Designing a minibinder against a DUF3828 protein

The target is a DUF3828 domain-containing protein from Chitinophaga sancti.

Target sequence: MKTNFPTSFLACVLTVFSYACSAQSPAPVDKAAIMLKQFYTAYITVIAGDINTAKEEKIRKQYVTAKLLKRIQVLTDKEELDYDLFLHAQDADTRVLPYLKIVKDPKKPDTYTVTYGDSFTKHDASIKVHVIKEGENYKIDNVLN

Starting binder, 67 residues: EDEDEEEEENIEIKFIIFRLVRRELREEYGPPFFFRFPPPPNKEAWRFYQALRRTAREEEEEEEEEA

The predicted pose of the binder on its target:
Amino acid sequence: MKTNFPTSFLACVLTVFSYACSAQSPAPVDKAAIMLKQFYTAYITVIAGDINTAKEEKIRKQYVTAKLLKRIQVLTDKEELDYDLFLHAQDADTRVLPYLKIVKDPKKPDTYTVTYGDSFTKHDASIKVHVIKEGENYKIDNVLN
Amino acid sequence: EDEDEEEEENIEIKFIIFRLVRRELREEYGPPFFFRFPPPPNKEAWRFYQALRRTAREEEEEEEEEA
Repeated sequence: MKTNFPTSFLACVLTVFSYACSAQSPAPVDKAAIMLKQFYTAYITVIAGDINTAKEEKIRKQYVTAKLLKRIQVLTDKEELDYDLFLHAQDADTRVLPYLKIVKDPKKPDTYTVTYGDSFTKHDASIKVHVIKEGENYKIDNVLN
Repeated sequence: EDEDEEEEENIEIKFIIFRLVRRELREEYGPPFFFRFPPPPNKEAWRFYQALRRTAREEEEEEEEEA
């Protein structure tokens, strides 16, 4: 059995397709940024509603390290924290969610800037968070500002 | 040192005051209210809010221990 032009042409086409597939994944998925968007969406929503501390704590435990949660509790019990550390605000409004932006810091590893509420105020909340990987999960382990 | 009836009534009053304060602050600052770092945060309302959340958290912890 000898190769015809169609067979040789098909082999070239397969080589080109394989080469294109080897050019492979477009932008890598930033799972930490996805986690931060999930956290802020859920957290802003629960804080904006009536008090539901069980749901608030479940969300915080899912997305925040136990060490940071303990530190926040200490600061809150000492009345040294006058706002929600994750929100840089005393309240929340779900109308800010379309403006939620999460940008990876180009210079600091595992560090992200979270902003929201730009269309509602003259100044923007600019929250710098550090993220750690625990197994397959990402969690906030520090708020730098 | 407080009787149970006074303690429960005080908690309900605190929740009512919280809802009234929150509504007033939301109206005063507009959407999004409380979002502003200036003017300074309302420290009294924040401390009251944290006290209410601390009470609810303690109740949750007792339920978790029982479960």

All structures and binding changes described here come from computational prediction, and none has been observed in an experiment.

Round 1. F35A trims a phenylalanine in the binder's loop to a methyl group. The starting design has no reliably predicted position on the target, so F35 has no known partners. The mutant scores about level with the start and is just as hard to place. With no settled interface, this says little about the ring's value, and F35 stays.

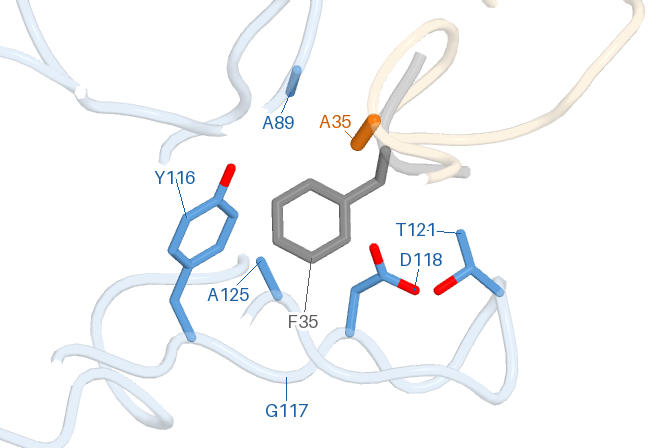
F35A near target A89, Y116 and T121, with the old side chain in gray, the new one in orange and target residues in blue. Dashes in these pictures mark polar contacts in a single prediction; the discussion ignores those that don't recur across predictions.

Round 2. F34R/K43L/W46Y changes a loop residue and two positions in the binder's second helix, none with established contacts. Predicted binding is weaker, and the binder's placement remains uncertain. No contacts explain the loss, which cannot be assigned to any one of the three mutations.

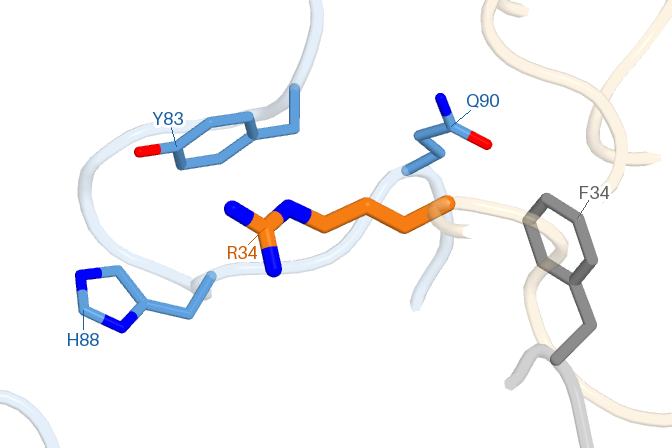
F34R with target Y83, H88 and Q90.

Round 3. F34L swaps the loop's aromatic ring, whose partners are unknown, for a smaller hydrophobic side chain. The prediction is essentially unchanged. There is still no dependable binding mode in which to compare leucine with phenylalanine, and the start remains the running best.

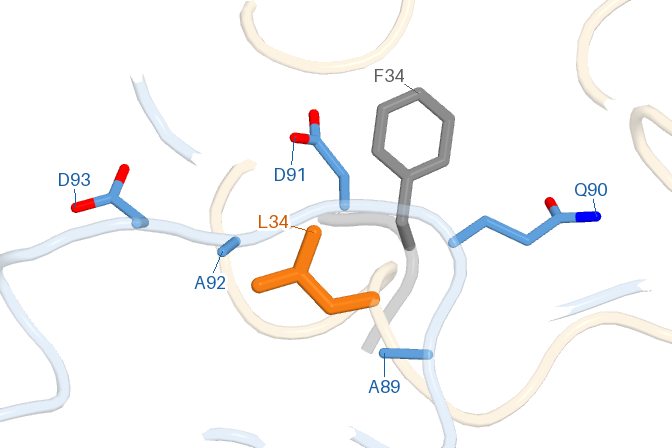
F34L beside target residues A89 to D93.

Round 4. F33K/R54K/R57L puts a lysine in the binder's loop and replaces two arginines in its second helix, again without known contacts. The trio scores below the start. The model cannot settle on a complex, leaving the cause unclear, and all three mutations are dropped.

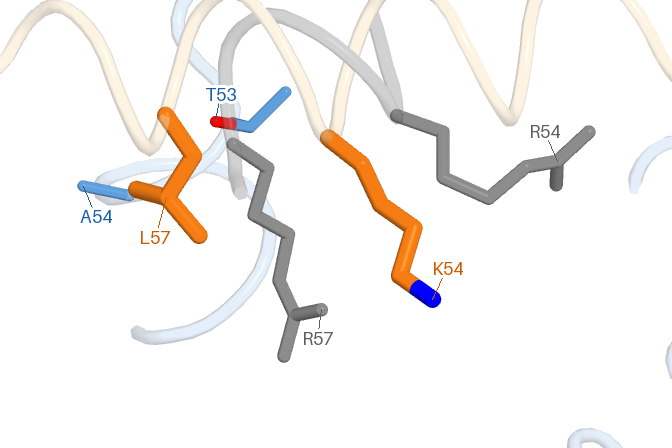
R54K and R57L with target T53 and A54.

Round 5. F33R replaces the same loop phenylalanine, which has no defined partner, with arginine. The result is a large predicted gain and a new running best. The binder now takes up a credible position, with R33 lying against target T121. Arginine's long chain can pack while its charged tip stays in water, which may suit this spot, although that contact alone hardly explains so big a change.

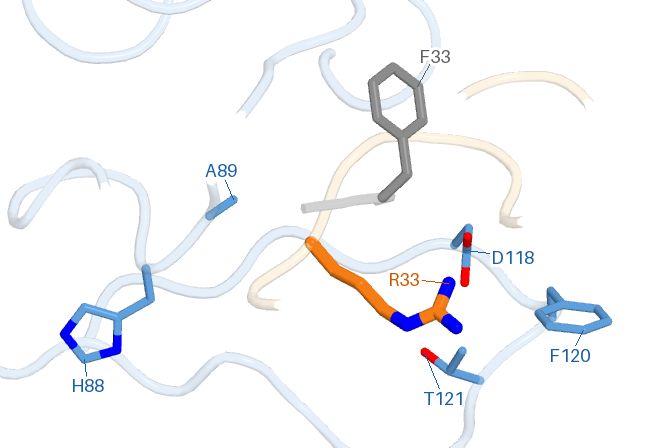
F33R with target H88, D118, F120 and T121.

Round 6. R19Q/F34M/Y49R alters three contacting residues. Binder R19, in the first helix, forms a salt bridge with target D50, while F34 rests on target H88 and Y49, in the second helix, on target I51. The combination is a poorer predicted binder. Q19 hydrogen-bonds to D50, and M34 packs against target Y83, H88 and Q90. R49 reaches target I47 and forms salt bridges with target E56 and D91. Elsewhere, contacts from binder R22 to D91, R47 to target E79 and R53 to I51 disappear. These losses may outweigh the additions, and the set is discarded.

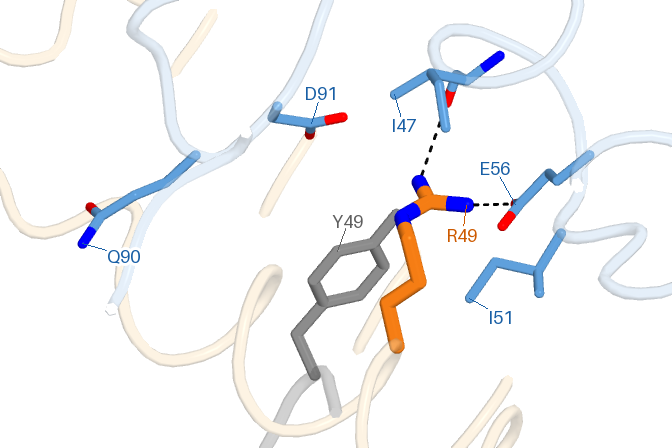
Y49R with target I47, I51, E56, Q90 and D91.

Round 7. Y49R now comes alone, replacing the tyrosine that covers target I51. The modelled interface deteriorates sharply, and the binder no longer has a trustworthy placement. In this design, a broad ring probably suits the hydrophobic isoleucine better than a flexible, charged side chain does, even with acidic residues nearby.

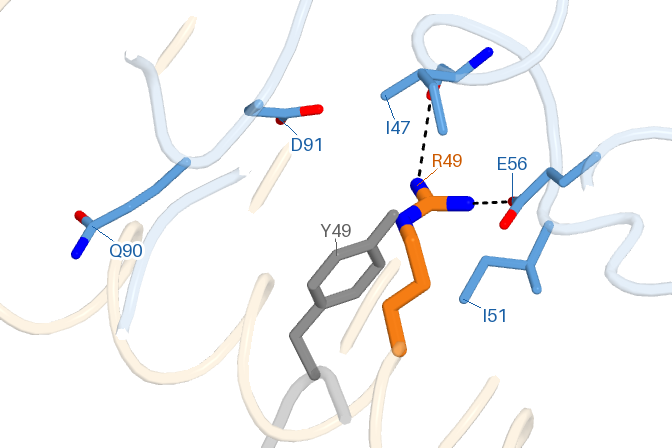
Y49R on its own, with target I47, I51, E56, Q90 and D91.

Round 8. R36P introduces proline at a binder loop position with no consistent target contact. It scores far below the running best, and the predicted complex becomes unreliable. Lost contacts do not account for this. Proline restricts the backbone and removes an amide hydrogen, so it may disturb the shape of the loop.

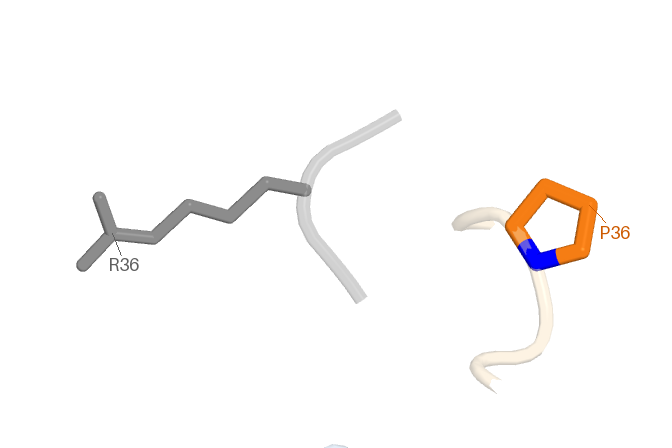
R36P in the binder's loop, with no target residue close enough to be drawn.

Round 9. N42T changes an asparagine in the binder's second helix whose backbone hydrogen-bonds to target Q90. Predicted binding is much weaker, with no clear docking position. Threonine branches right beside the backbone and could disturb the local geometry behind that bond. N42 is retained.

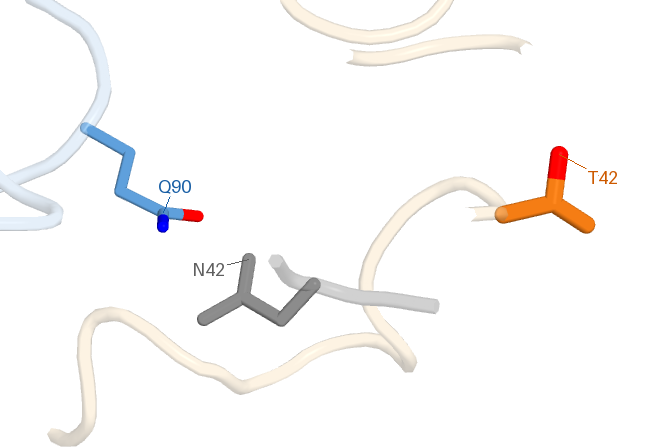
N42T beside target Q90.

Round 10. N42W puts tryptophan in place of that same asparagine, with its backbone bond to target Q90. The modelled interface improves greatly, making this the running best. W42 packs on target Q90 and D91, and the whole binder shifts. Binder F15 meets target T53, P38 meets Q90, and the F35 backbone bonds to Q90. Binder contacts with target V96 and the backbones of A48 and A92 are lost. The broad indole probably offers the target loop a surface to rest against, though some of the gain may come from the repositioning.

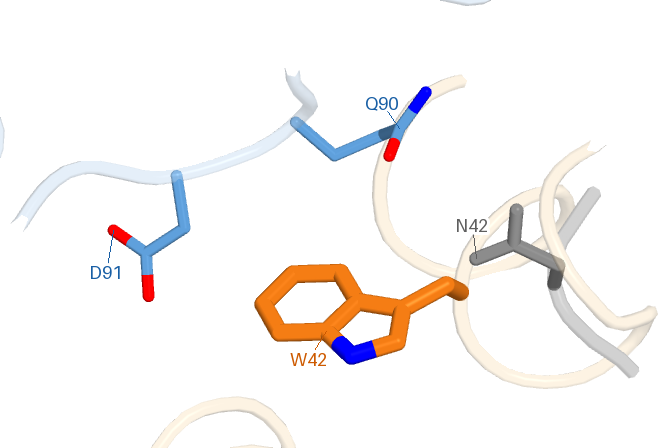
N42W with target Q90 and D91.

Round 11. R19Q/L52I/A56Q changes one residue in the binder's first helix and two in its second. In the current pose, none touches the target consistently. The trio scores above the running best and is carried forward. Q19 packs on target I51 and hydrogen-bonds to its backbone, Q56 hydrogen-bonds to target T53, and I52 remains without a regular partner. Binder R57 gains a salt bridge with target D77, while Y49 leaves T53. The glutamines plausibly help by reaching polar groups around I51, but the credit belongs to the set.

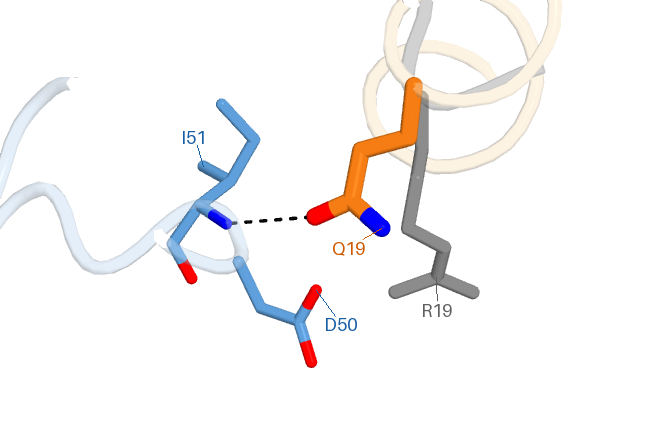
R19Q with target D50 and I51.

Round 12. F34M replaces a binder loop ring that now only grazes target Q90. This brings a predicted loss. M34 packs on target H88 and A125, and binder P38 picks up target D82, but the neighboring F35 loses its packing on target Y83 and H88. Methionine seems to rearrange the loop at the expense of a more useful contact, so F34 stays.

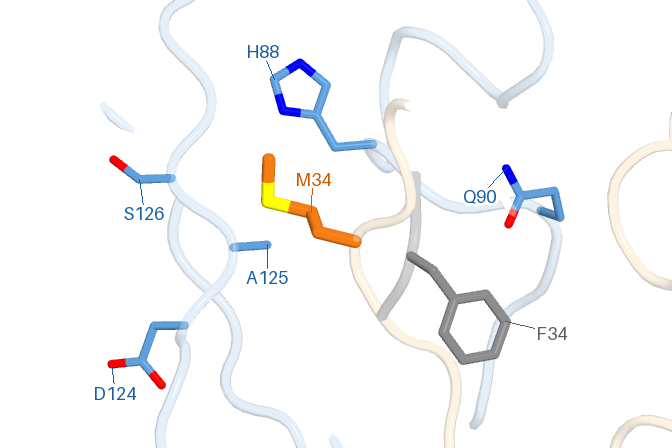
F34M with target H88, Q90 and A125.

Round 13. W42T exchanges the binder tryptophan lying against target Q90 and D91 for a small, branched side chain. The mutant is a far poorer predicted binder and cannot be placed with confidence. Threonine has now fared badly against both asparagine and tryptophan, suggesting that its branching is unwelcome here, on top of the loss of the ring's surface.

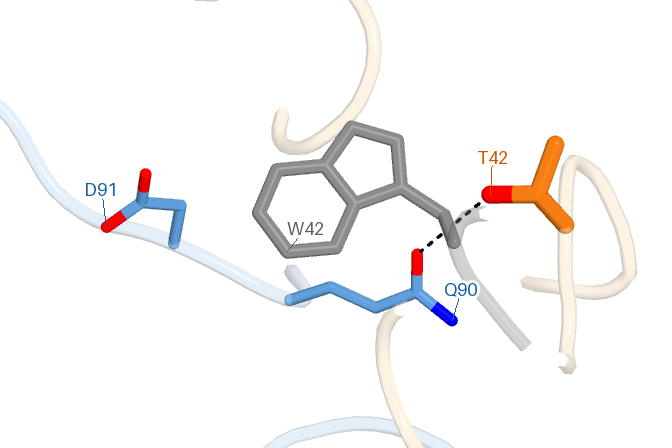
W42T with target Q90 and D91.

Round 14. F35L alters the binder residue that packs on target Y83 and H88 and bonds through its backbone to target Q90. Predicted binding weakens. L35 keeps the Q90 bond and adds a backbone-to-backbone bond with H88, but the packing is gone. Those target rings appear to favor an aromatic partner. The indifference to alanine in round 1 probably reflects the lack of a settled interface at that stage.

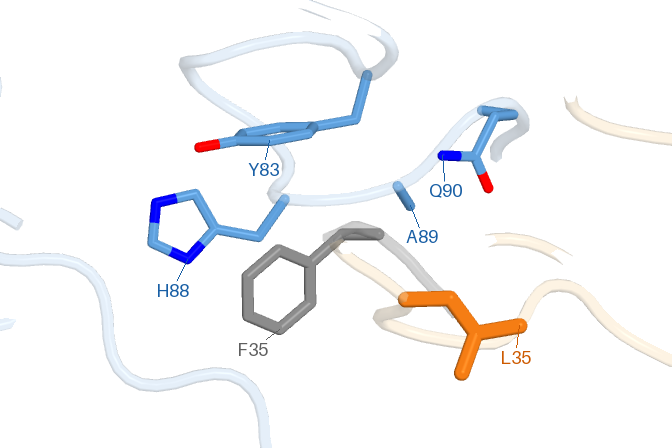
F35L with target Y83, H88, A89 and Q90.

Round 15. K43D reverses the charge of a lysine in the binder's second helix that lies against target D82. The predicted loss is large. D43 hydrogen-bonds to target Q90, but binder F35 loses its bond to Q90, and binder W46 and R47 lose theirs to the backbones of target L81 and E79. A carboxylate is likely repelled by this acidic stretch, loosening its neighbors' hold too.

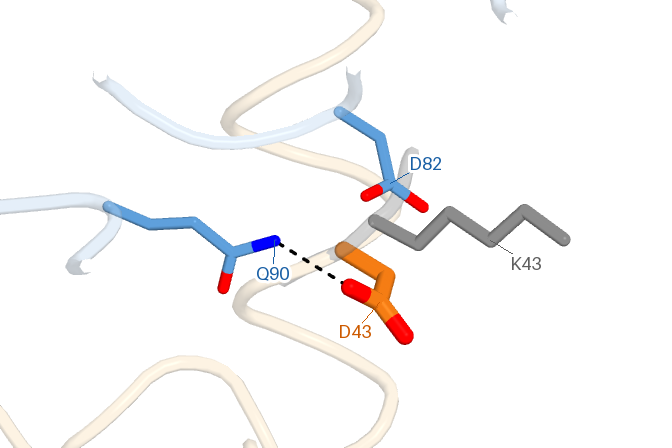
K43D with target D82 and Q90.

Round 16. F15I/Y49R/E62I spans both binder helices. F15 packs on target I51 and T53, Y49 packs on I51 and hydrogen-bonds to target E56, and E62 has no lasting contact. The combination scores about even with the running best, which stays in place. I15 keeps only I51, I62 finds no steady partner, and R49 forms a salt bridge with E56 and bonds to the backbone of target I47. Binder K43 gains a salt bridge with target D82, while binder R53 loses one with target E57. Gains and losses may cancel. Evidently the cost of Y49R seen in round 7 depends on the surrounding design.

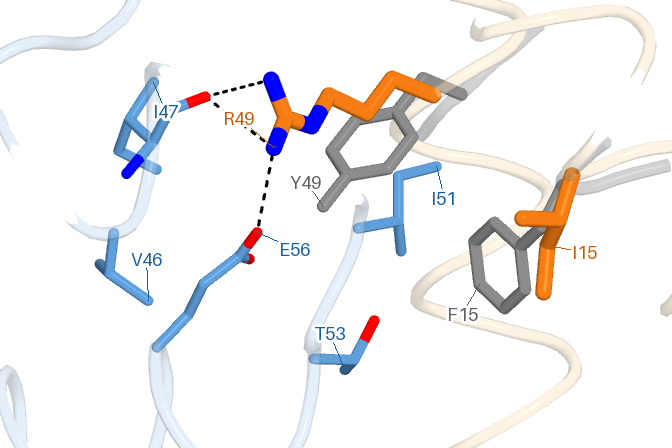
Y49R and F15I with target I47, I51, T53 and E56.

Round 17. Q56N shortens by one carbon the binder side chain that hydrogen-bonds to target T53. The modelled interface deteriorates. N56 only brushes T53, and binder R53 loses both its packing on that threonine and its salt bridge with target E56. New packing by binder Q19 and Y49 does not make up for it. With the amide group unchanged, glutamine's reach is the likely advantage.

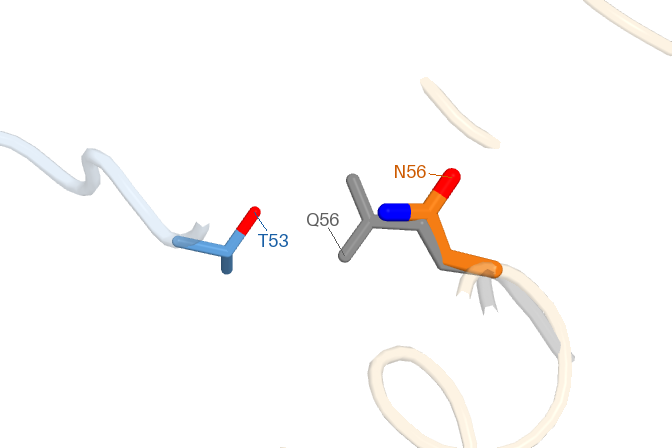
Q56N beside target T53.

The best design overall comes from round 11 and carries R19Q/F33R/N42W/L52I/A56Q. It scores far above the start and has a confidently predicted interface.

Final binder: EDEDEEEEENIEIKFIIFQLVRRELREEYGPPRFFRFPPPPWKEAWRFYQAIRRTQREEEEEEEEEA

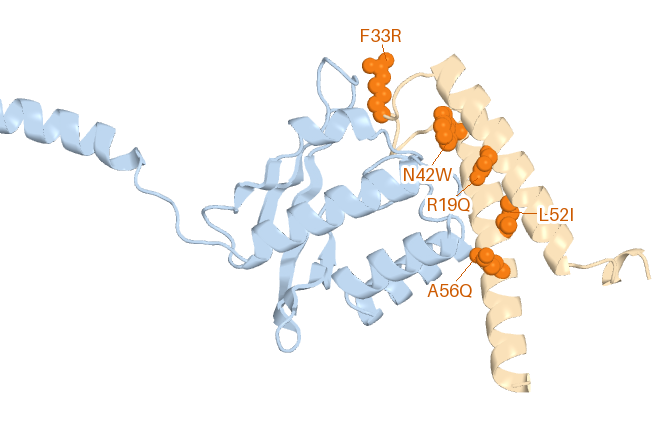
The final complex, with the target in pale blue, the binder in pale orange and the side chains that differ from the start as orange spheres.

For this target, the predictions favor aromatic packing along the loop from Y83 to D91. Binder W42 covers target Q90 and D91, F35 meets Y83 and H88, and W46 lies across D82 to D84 and Q90, though W46 is never tested alone. In the binder's loop, arginine is preferred to phenylalanine at 33, where it ends up against target K122, and phenylalanine to methionine at 34.

Around target I51, the model places hydrophobic groups from binder F15, F18 and Y49, with glutamines at 19 and 56 reaching the I51 backbone and target T53. The target's acidic residues are met by positive ones: binder R22 and R26 pair with D91, R47 with E79 and D82, R53 with E56 and E57, and R54 and R57 with D77, while K43 rests on D82. Among these, only K43 is probed by a single mutation.

The predictions disfavor threonine at binder position 42, aspartate at 43, proline at 36, leucine at 35 and the shorter asparagine at 56. Arginine at 49 is risky and at best breaks even in combination. A new hydrogen bond or salt bridge is a poor guide by itself, since several mutants add one while losing packing or their neighbors' contacts, and end up with weaker predicted binding.